# Changing an antibody Fv against a secreted protein

The target was a secreted protein, or possibly one domain of it: MTTYVITIPGTFLRDPSDDVRSALVRLLRPADPHHTSLGQQEDLDLLTVNDDNTFSIRLEVTADDSRNAEEDAKRTAASALREAGFAPDEAPLGPATVTGIDNQA

The starting Fv, numbered sequentially along each chain: VH: EVQLVQSGAEVKKPGESLRISCKGSGYTFNLPRMEWVRQMPGKGLEWMGDIHLLTSSTNYSPSFQGHVTISADKSISTAYLQWSSLKASDTAMYYCARSDYSGTIAFAYWGQGTLVTVSS VL: DIVMTQTPLSLPVTPGEPASISCKSSQSLGGDDDPIQYLTWYLQKPGQSPQLLIYWASDRASGVPDRFSGSGSGTDFTLKISRVEAEDVGVYYCQNGFTKVPTFGQGTKLEIK

Predicted structure:
Amino acid sequence: MTTYVITIPGTFLRDPSDDVRSALVRLLRPADPHHTSLGQQEDLDLLTVNDDNTFSIRLEVTADDSRNAEEDAKRTAASALREAGFAPDEAPLGPATVTGIDNQA
Amino acid sequence: EVQLVQSGAEVKKPGESLRISCKGSGYTFNLPRMEWVRQMPGKGLEWMGDIHLLTSSTNYSPSFQGHVTISADKSISTAYLQWSSLKASDTAMYYCARSDYSGTIAFAYWGQGTLVTVSS
Amino acid sequence: DIVMTQTPLSLPVTPGEPASISCKSSQSLGGDDDPIQYLTWYLQKPGQSPQLLIYWASDRASGVPDRFSGSGSGTDFTLKISRVEAEDVGVYYCQNGFTKVPTFGQGTKLEIK
């Protein structure tokens, strides 16, 4: 079982308010990469929103392999977005990518 | 375990008001949305609308906007579907449903249904 | 609103034989850069509430037998049953899971002949 840092890009097609951004961070916080030595070492942000409304979500996921980690991370991101009030077509996600591996015992 | 328990069957006359309920239990922290689905006798499923149980924010299908009211009482994890003036065409089975925690719009949990019969 | 069109509407099947149901959407059910296809399948057995079978076009819900499989992308989706059993009778619905208004297809009634 391996801990991965997964990066999931996306685009807000409806502008998120500051309150919505805060709610997203709160919903995603249990998987915050700052809870790993890799995430702390790189000071990785859980949610980054750019001026063009593109965003990146960075999550820590423990799974048997990278494919399961990517699927679990997408599900976590999709759940948080839905909970914050975004249907899939209002904040479409791009492909998940492994951007860190932290092999813990 | 997630469970959705709906109020009992109703027999009503045209013009009467009605509120039916759906009580949820076993929810995780992340899954507060409740959906309503109509099924007319012998017909298919029609999504009516949803509500966020914590914020009371609603979305309606255009076909049902202004015809029904969806509301909630978050203190008892209950959603309601309400008519101010029933029509015979409101005769149908009404289901509540809920998405799973995966964040997809896929209704993993369904109530047992409430049969509403409206006849003159 | 996305229109979901199922074919066939009625599907008589001999037990043990395969079955296939088509669902077409009026728009793509996936974002340009999102690899997820937001198409959902349900079964409503006689006298029962609907039950989730497949989500994300191809993922089986918990407890769904592996004789059920989903496929497709964009606007064209298929549900297959490799060997129909008596317990599979009922009405099958596809659903748009991509937009805020998650419309259903009109249903396909699967019957044992």

All structures and binding effects described here were computed, and would have to be confirmed by experiment.

## Variant 1

VH L31E with VL G97H was strongly favored by the calculation and became the running best. In CDR-H1, VH Leu31 had grazed the target's Glu83, whereas VH Glu31 also lay lightly against Arg26 and Leu27 (residues without a VH or VL label are the target's). VL His97 in CDR-L3 only brushed Pro88, as the glycine had.

The pose shifted: VH Arg33 traded packing against Arg82 for a hydrogen bond to the Glu83 backbone, while VL Pro35 met Glu71 and VL Ile36 met Arg75. An acid plausibly suited the neighborhood of Arg26, but such light contacts did not explain so large a gain.

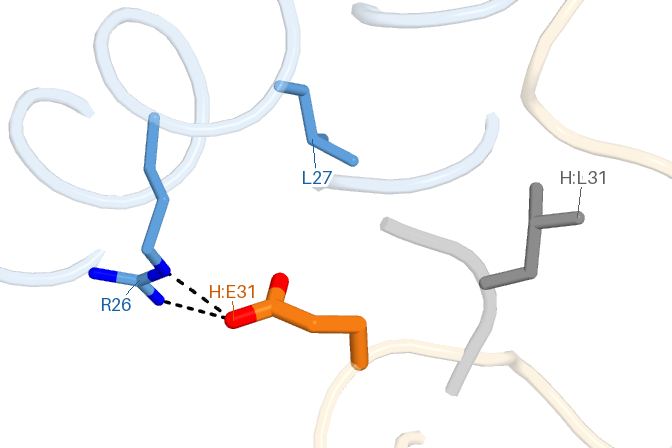
VH L31E near Arg26 and Leu27, with the old binder laid onto the new pose, the old side chain gray, the new one orange and target residues blue. In every panel, a dashed line is a polar contact in that particular model; the discussion ignores those that don't recur across predictions.

## Variant 2

VH L54D, VL P35H and VL I36D together were predicted to be tolerated, leaving the running best unchanged. In CDR-L1, VL Ile36 had rested against Lys74 and Arg75. VL Asp36 formed a salt bridge with Arg75 but sat near the acidic Glu71, so attraction and repulsion may have canceled. VL His35 kept the proline's contact with Glu71, and VH Asp54, like the leucine, hardly reached Arg26.

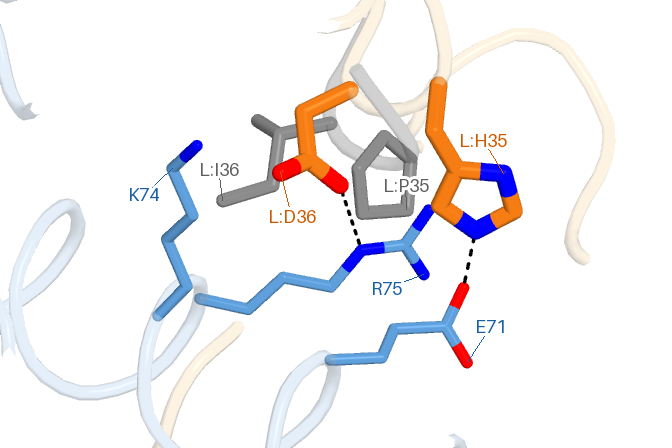
VL I36D and P35H beside Glu71, Lys74 and Arg75.

## Variant 3

The calculation was indifferent to VH R33K with VH M34I, and neither was kept. VH Lys33 retained the arginine's main-chain hydrogen bond to Glu83, but its side chain bonded to the backbone of Arg82 instead of Glu83, close to a like charge. VH position 34 had no lasting target contact with either residue.

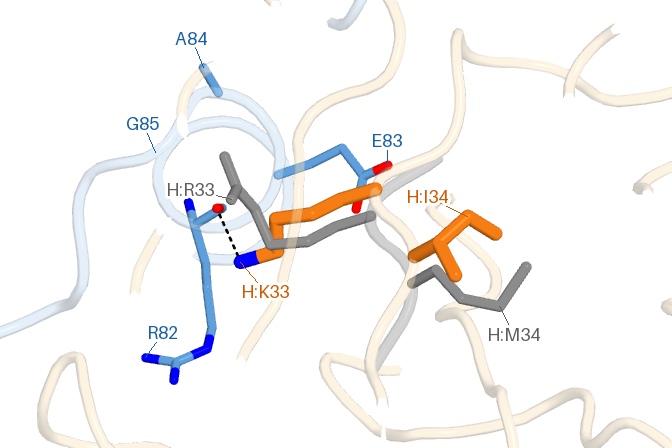
VH R33K and M34I with Arg82, Glu83, Ala84 and Gly85.

## Variant 4

VH E31D with VH P32H was predicted to be advantageous and became the running best. Where the glutamate had only skimmed the surface, the shorter VH Asp31 formed a salt bridge with Arg26. VH His32 stayed at the edge of Glu83, like the proline. VH Leu54 settled against Ala23 and Leu27, and VH Arg33 regained Arg82 while losing its bond to the Glu83 backbone. Better charge pairing was a plausible cause, although replacing proline could also have reshaped the loop.

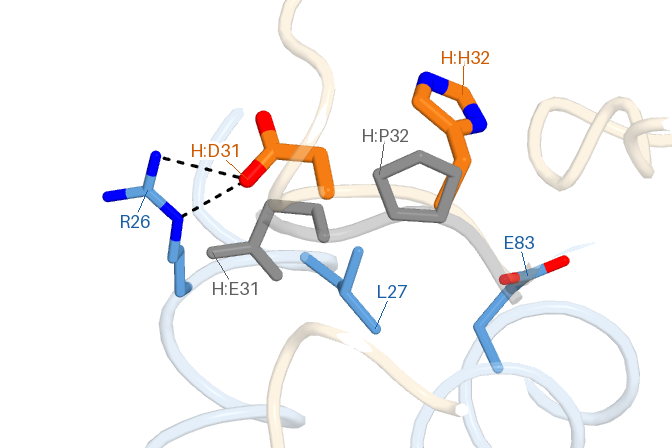
VH E31D and P32H near Arg26, Leu27 and Glu83.

## Variant 5

Combining VH Y101G and VL K100R made little predicted difference, so the running best stood. In CDR-H3, VH Tyr101 had covered Leu27 and Glu83 and hydrogen-bonded to the Leu27 backbone. Glycine gave up that packing and bond, though VH His32 gained a hydrogen bond to Glu83. VL Arg100 preserved the lysine's salt bridge with Glu90 and its proximity to Arg14, suggesting that either basic residue fitted.

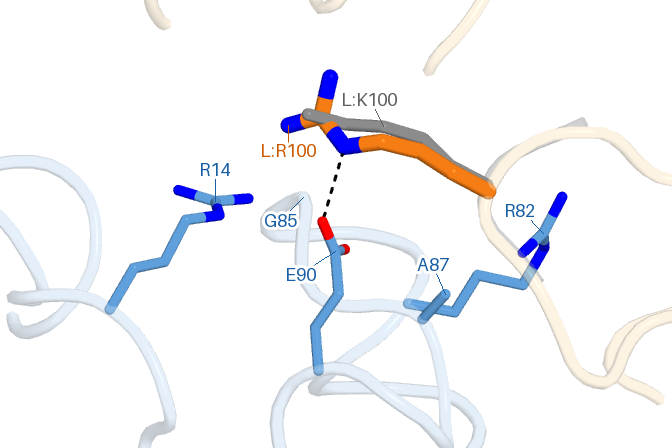
VL K100R with Arg14, Arg82 and Glu90.

## Variant 6

VH R33K, VH G103K and VL F98L were predicted to be tolerated but were not adopted. VH Lys33 still lay against Arg82 and Glu83, without the arginine's salt bridge to the latter. VH Gly103 had brushed Ser79, while its replacement found no steady partner. VL Leu98 reproduced the phenylalanine's packing against Pro88 and Asp89 and its backbone bond to Asp89, so an aromatic ring seemed unnecessary.

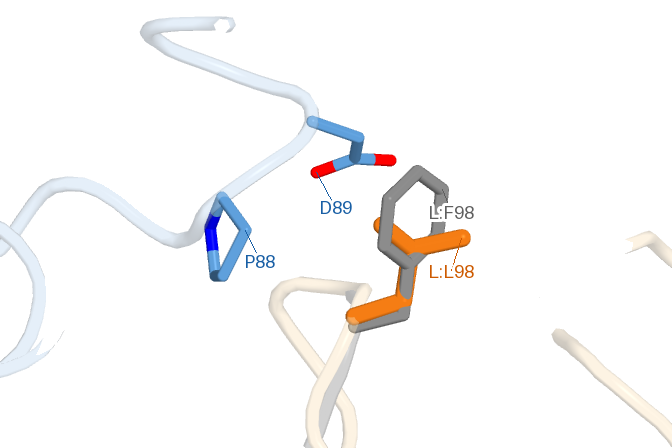
VL F98L beside Pro88 and Asp89.

## Variant 7

With VH S99V and VH Y101I, the calculation showed no clear preference, and the running best remained. Valine could not make the hydrogen bond from VH Ser99 to Glu83, and VH Ile101 lost the tyrosine's contacts with Leu27 and Glu83. These interactions apparently contributed little overall.

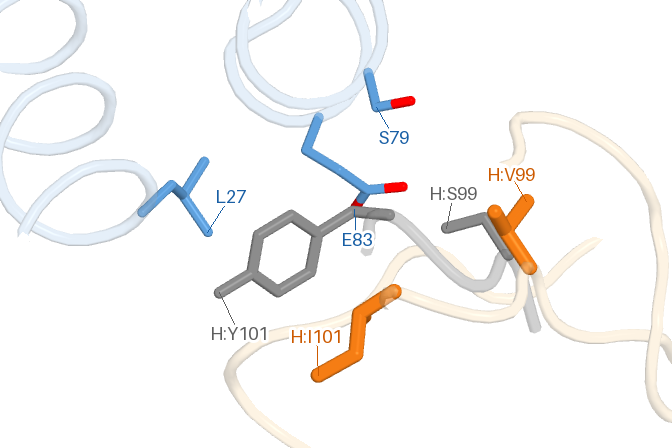
VH S99V and Y101I with Leu27, Ser79 and Glu83.

## Variant 8

VH I105F with VL D59A was disfavored by the calculation and set aside. VH Ile105 had contacted Ser79 and Arg82, and the larger ring added Ala78 and Pro88. In CDR-L2, alanine removed the salt bridge between VL Asp59 and Arg75. The salt bridge from VH Asp31 to Arg26 also vanished, as did the main-chain bond from VH Arg33 to Glu83. Lost charge pairing, displacement by the ring, or both could have been responsible.

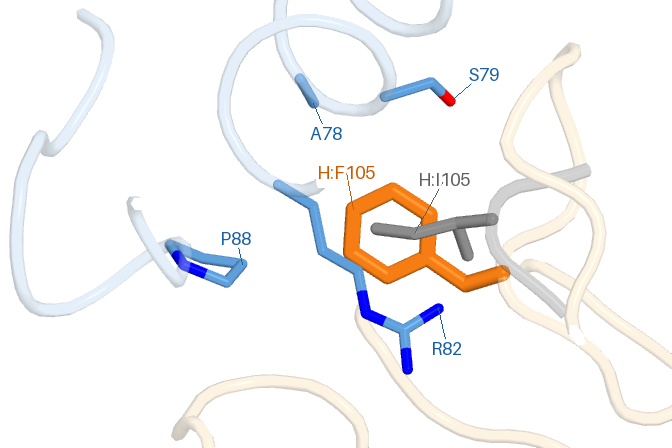
VH I105F among Ala78, Ser79, Arg82 and Pro88.

## Variant 9

The combination of VH S99A, VL F98L and VL P102Y was predicted to be damaging and was dropped. VH Ala99 lost the serine's bond to Glu83, while VL Leu98 again held Pro88 and Asp89. VL Tyr102 packed and hydrogen-bonded with Arg82, which the proline had scarcely reached. Similar changes at the first two positions had been tolerated, so suspicion fell on losing a proline that may have shaped CDR-L3.

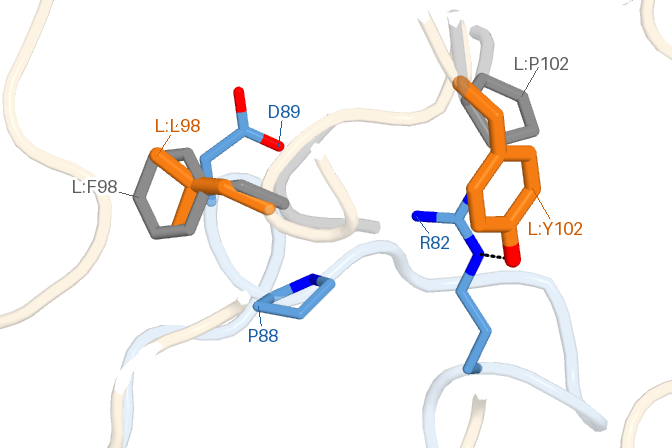
VL F98L and P102Y near Arg82, Pro88 and Asp89.

## Variant 10

VH L54Y plus VH T104A came out neutral in the calculation and was not retained. In CDR-H2, VH Leu54 had contacted Ala23 and Leu27, whereas tyrosine spread over Asp19, Ser22, Ala23 and Arg26. VH Ala104 grazed Ser79, as threonine had. The wider coverage may have been offset by the loss of main-chain bonds from VL His97 and VL Thr99 to Arg82.

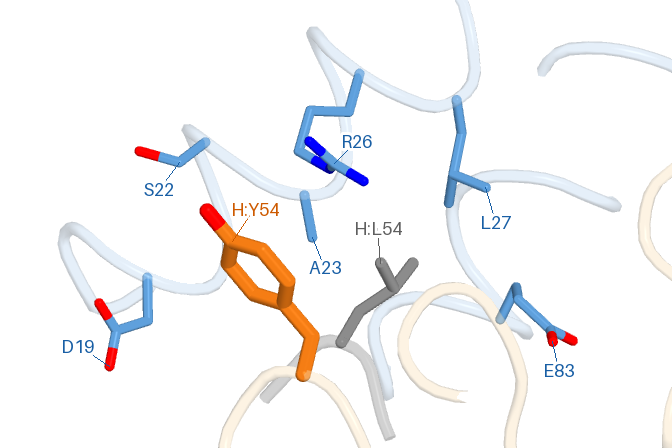
VH L54Y along Asp19, Ser22, Ala23, Arg26 and Leu27.

## Variant 11

The calculation favored VH T55I, VH Y101F and VL I36F, which together gave the new running best. VH Ile55 added Asp19 to the threonine's contact with Val20. VH Phe101 gave up the tyrosine's hydrogen bond and lay against Leu27, Ser79 and Ala80. VL Phe36 extended the isoleucine's coverage of Lys74 and Arg75 to Glu71. Elsewhere, VL Asp33 gained a main-chain bond to Lys74 and contact with Pro95, and the VL Lys100 backbone bonded to Arg82.

Nonpolar groups can cover both hydrophobic residues and the carbon stems of charged ones. That may explain the gain, though no change was tested alone.

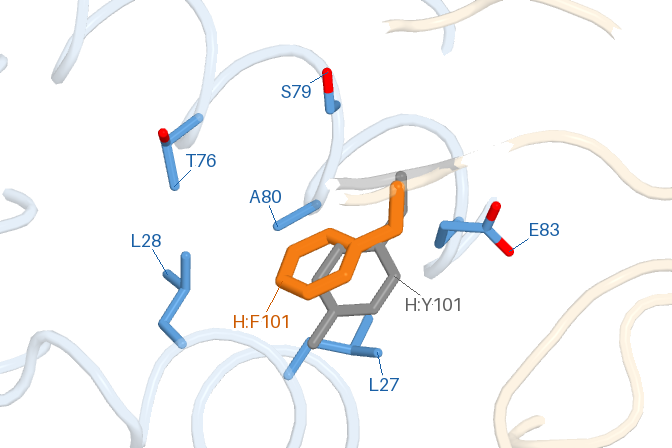
VH Y101F with Leu27, Ser79, Ala80 and Glu83.

## Variant 12

VH T28D, VH R33K and VL G31Y were predicted to be tolerated, without displacing the running best. VH Asp28 turned a faint contact with Arg26 into a salt bridge, while VH Lys33 lost the one to Glu83. VL Tyr31 bonded to the Pro88 backbone and rested against Pro92, where glycine had made no steady contact. However, VL Asp33 let go of Lys74 and Pro95, so gains and losses may have balanced.

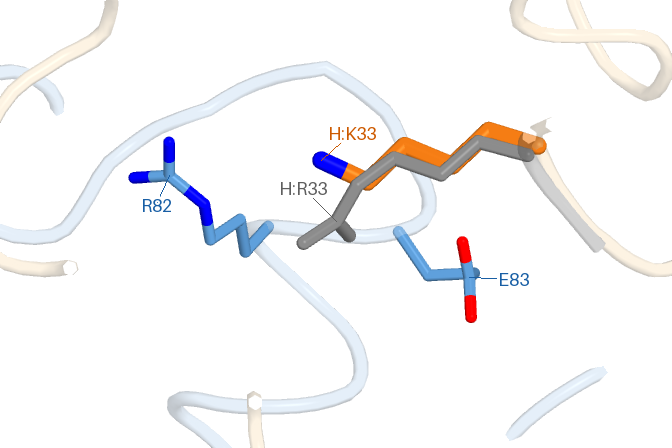
VH R33K beside Arg82 and Glu83.

## Variant 13

VL F36Y with VL W56Q was strongly disfavored by the calculation and was discarded. VL Tyr36 left Glu71 and Lys74, contacting Arg75 and Ala78 and hydrogen-bonding to Ser79. In CDR-L2, VL Trp56 had lain against Arg75, which glutamine hardly reached. Packing of VH Asp31 against Arg26 and of VH Arg33 against Arg82 was also lost. Aromatic faces suit arginine, so removing the tryptophan was a plausible cause, but the new hydroxyl could also have disturbed the fit.

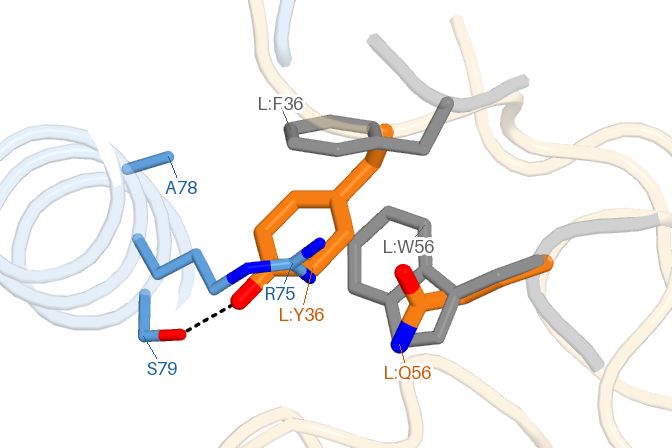
VL F36Y and W56Q near Arg75, Ala78 and Ser79, with the old binder laid onto the new pose.

## Variant 14

Pairing VH R33K with VL G31Y left the prediction essentially level, and the running best stayed. VH Lys33 kept the main-chain bond to Glu83 but lost the arginine's packing and salt bridge. VL Tyr31 again reached Pro88 and Pro92 as VL Asp33 released Lys74 and Pro95. The resemblance to variant 12 suggested that VH Asp28 had added little.

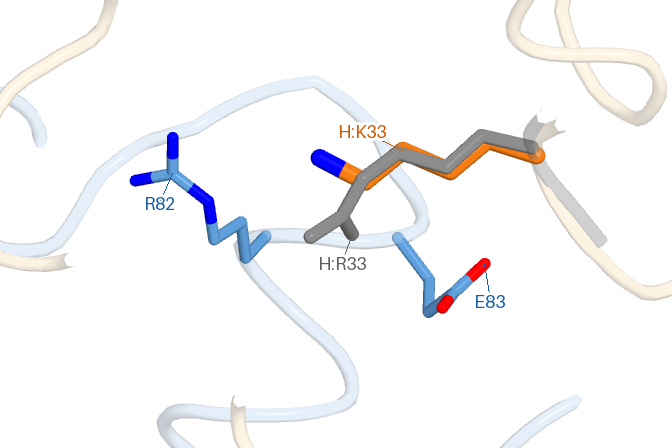
VH R33K with Arg82 and Glu83.

## Variant 15

VH R33K, VH F101G and VL G31Y were likewise predicted to be tolerated and were not kept. VH Lys33 again lacked the Glu83 salt bridge, and VL Tyr31 repeated its exchange of contacts. VH Gly101 lost the ring's contacts with Leu27, Ser79 and Ala80. As this was the only sequence difference from variant 14, the ring appeared dispensable in that setting.

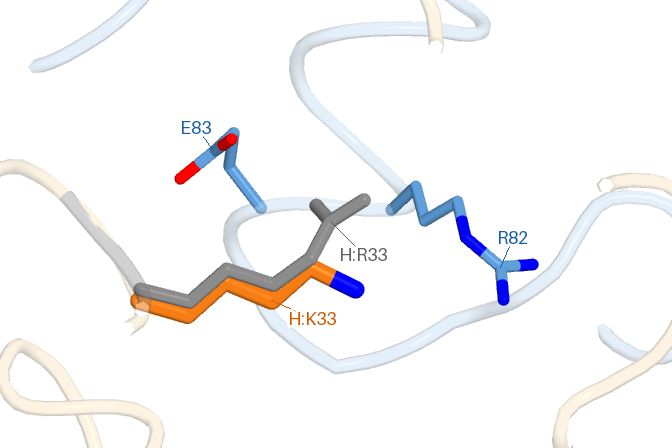
VH R33K next to Arg82 and Glu83.

## Variant 16

For VH H32R with VH I105V, the calculation found no clear gain or loss, and the running best held. VH Arg32 lay against Glu83, which histidine had only grazed, but VH Arg33 lost its salt bridge there and its contact with Arg82. VH Val105 contacted Ser79 rather than the isoleucine's partner, Arg82. Contacts seemed to have been redistributed without net benefit.

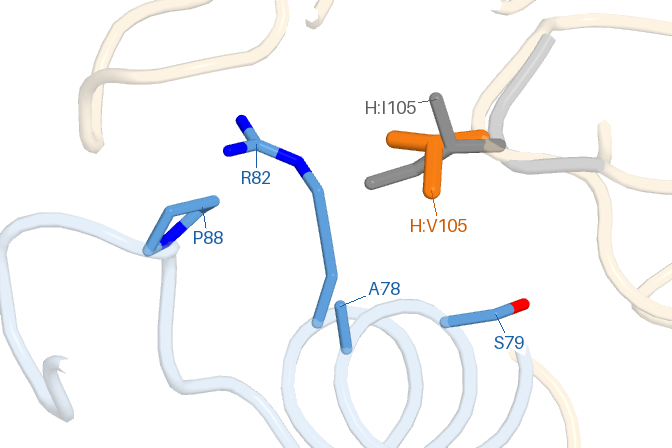
VH I105V near Ala78, Ser79, Arg82 and Pro88.

## What the predictions favored

Variant 11 was the best design overall, strongly favored over the start and with a confidently modelled interface. It carried VH L31D, P32H, T55I and Y101F, and VL I36F and G97H.

Its sequence was: VH: EVQLVQSGAEVKKPGESLRISCKGSGYTFNDHRMEWVRQMPGKGLEWMGDIHLLISSTNYSPSFQGHVTISADKSISTAYLQWSSLKASDTAMYYCARSDFSGTIAFAYWGQGTLVTVSS VL: DIVMTQTPLSLPVTPGEPASISCKSSQSLGGDDDPFQYLTWYLQKPGQSPQLLIYWASDRASGVPDRFSGSGSGTDFTLKISRVEAEDVGVYYCQNHFTKVPTFGQGTKLEIK

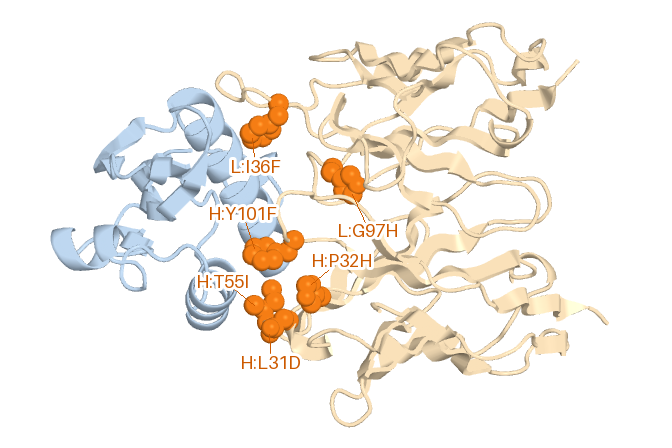
The final complex, with the target pale blue, the binder pale orange and side chains that differ from the start as orange spheres.

On the target's helix from Asp19 to Leu27, the predictions favored a design with a short acid at VH 31 facing Arg26 and nonpolar residues at VH 54 and 55. Around Glu71, Lys74 and Arg75, they favored aromatic cover from VL Phe36 and VL Trp56, flanked by the acids VL Asp34 and VL Asp59.

Arg82 and Glu83 were held largely by main-chain bonds from CDR-L3 and VH 33, where arginine or lysine served. The stretch from Pro88 to Glu90 accepted phenylalanine or leucine at VL 98 and either lysine or arginine at VL 100. VH 101 was permissive, down to glycine.

The combinations to avoid were those that removed VL Trp56 or VL Asp59 from Arg75, or replaced VL Pro102, although each came with other changes. Tyrosine at VL 36 and phenylalanine at VH 105 shared that suspicion. Extra contacts were often not enough: the predictions favored additions that left the rest of the interface largely in place.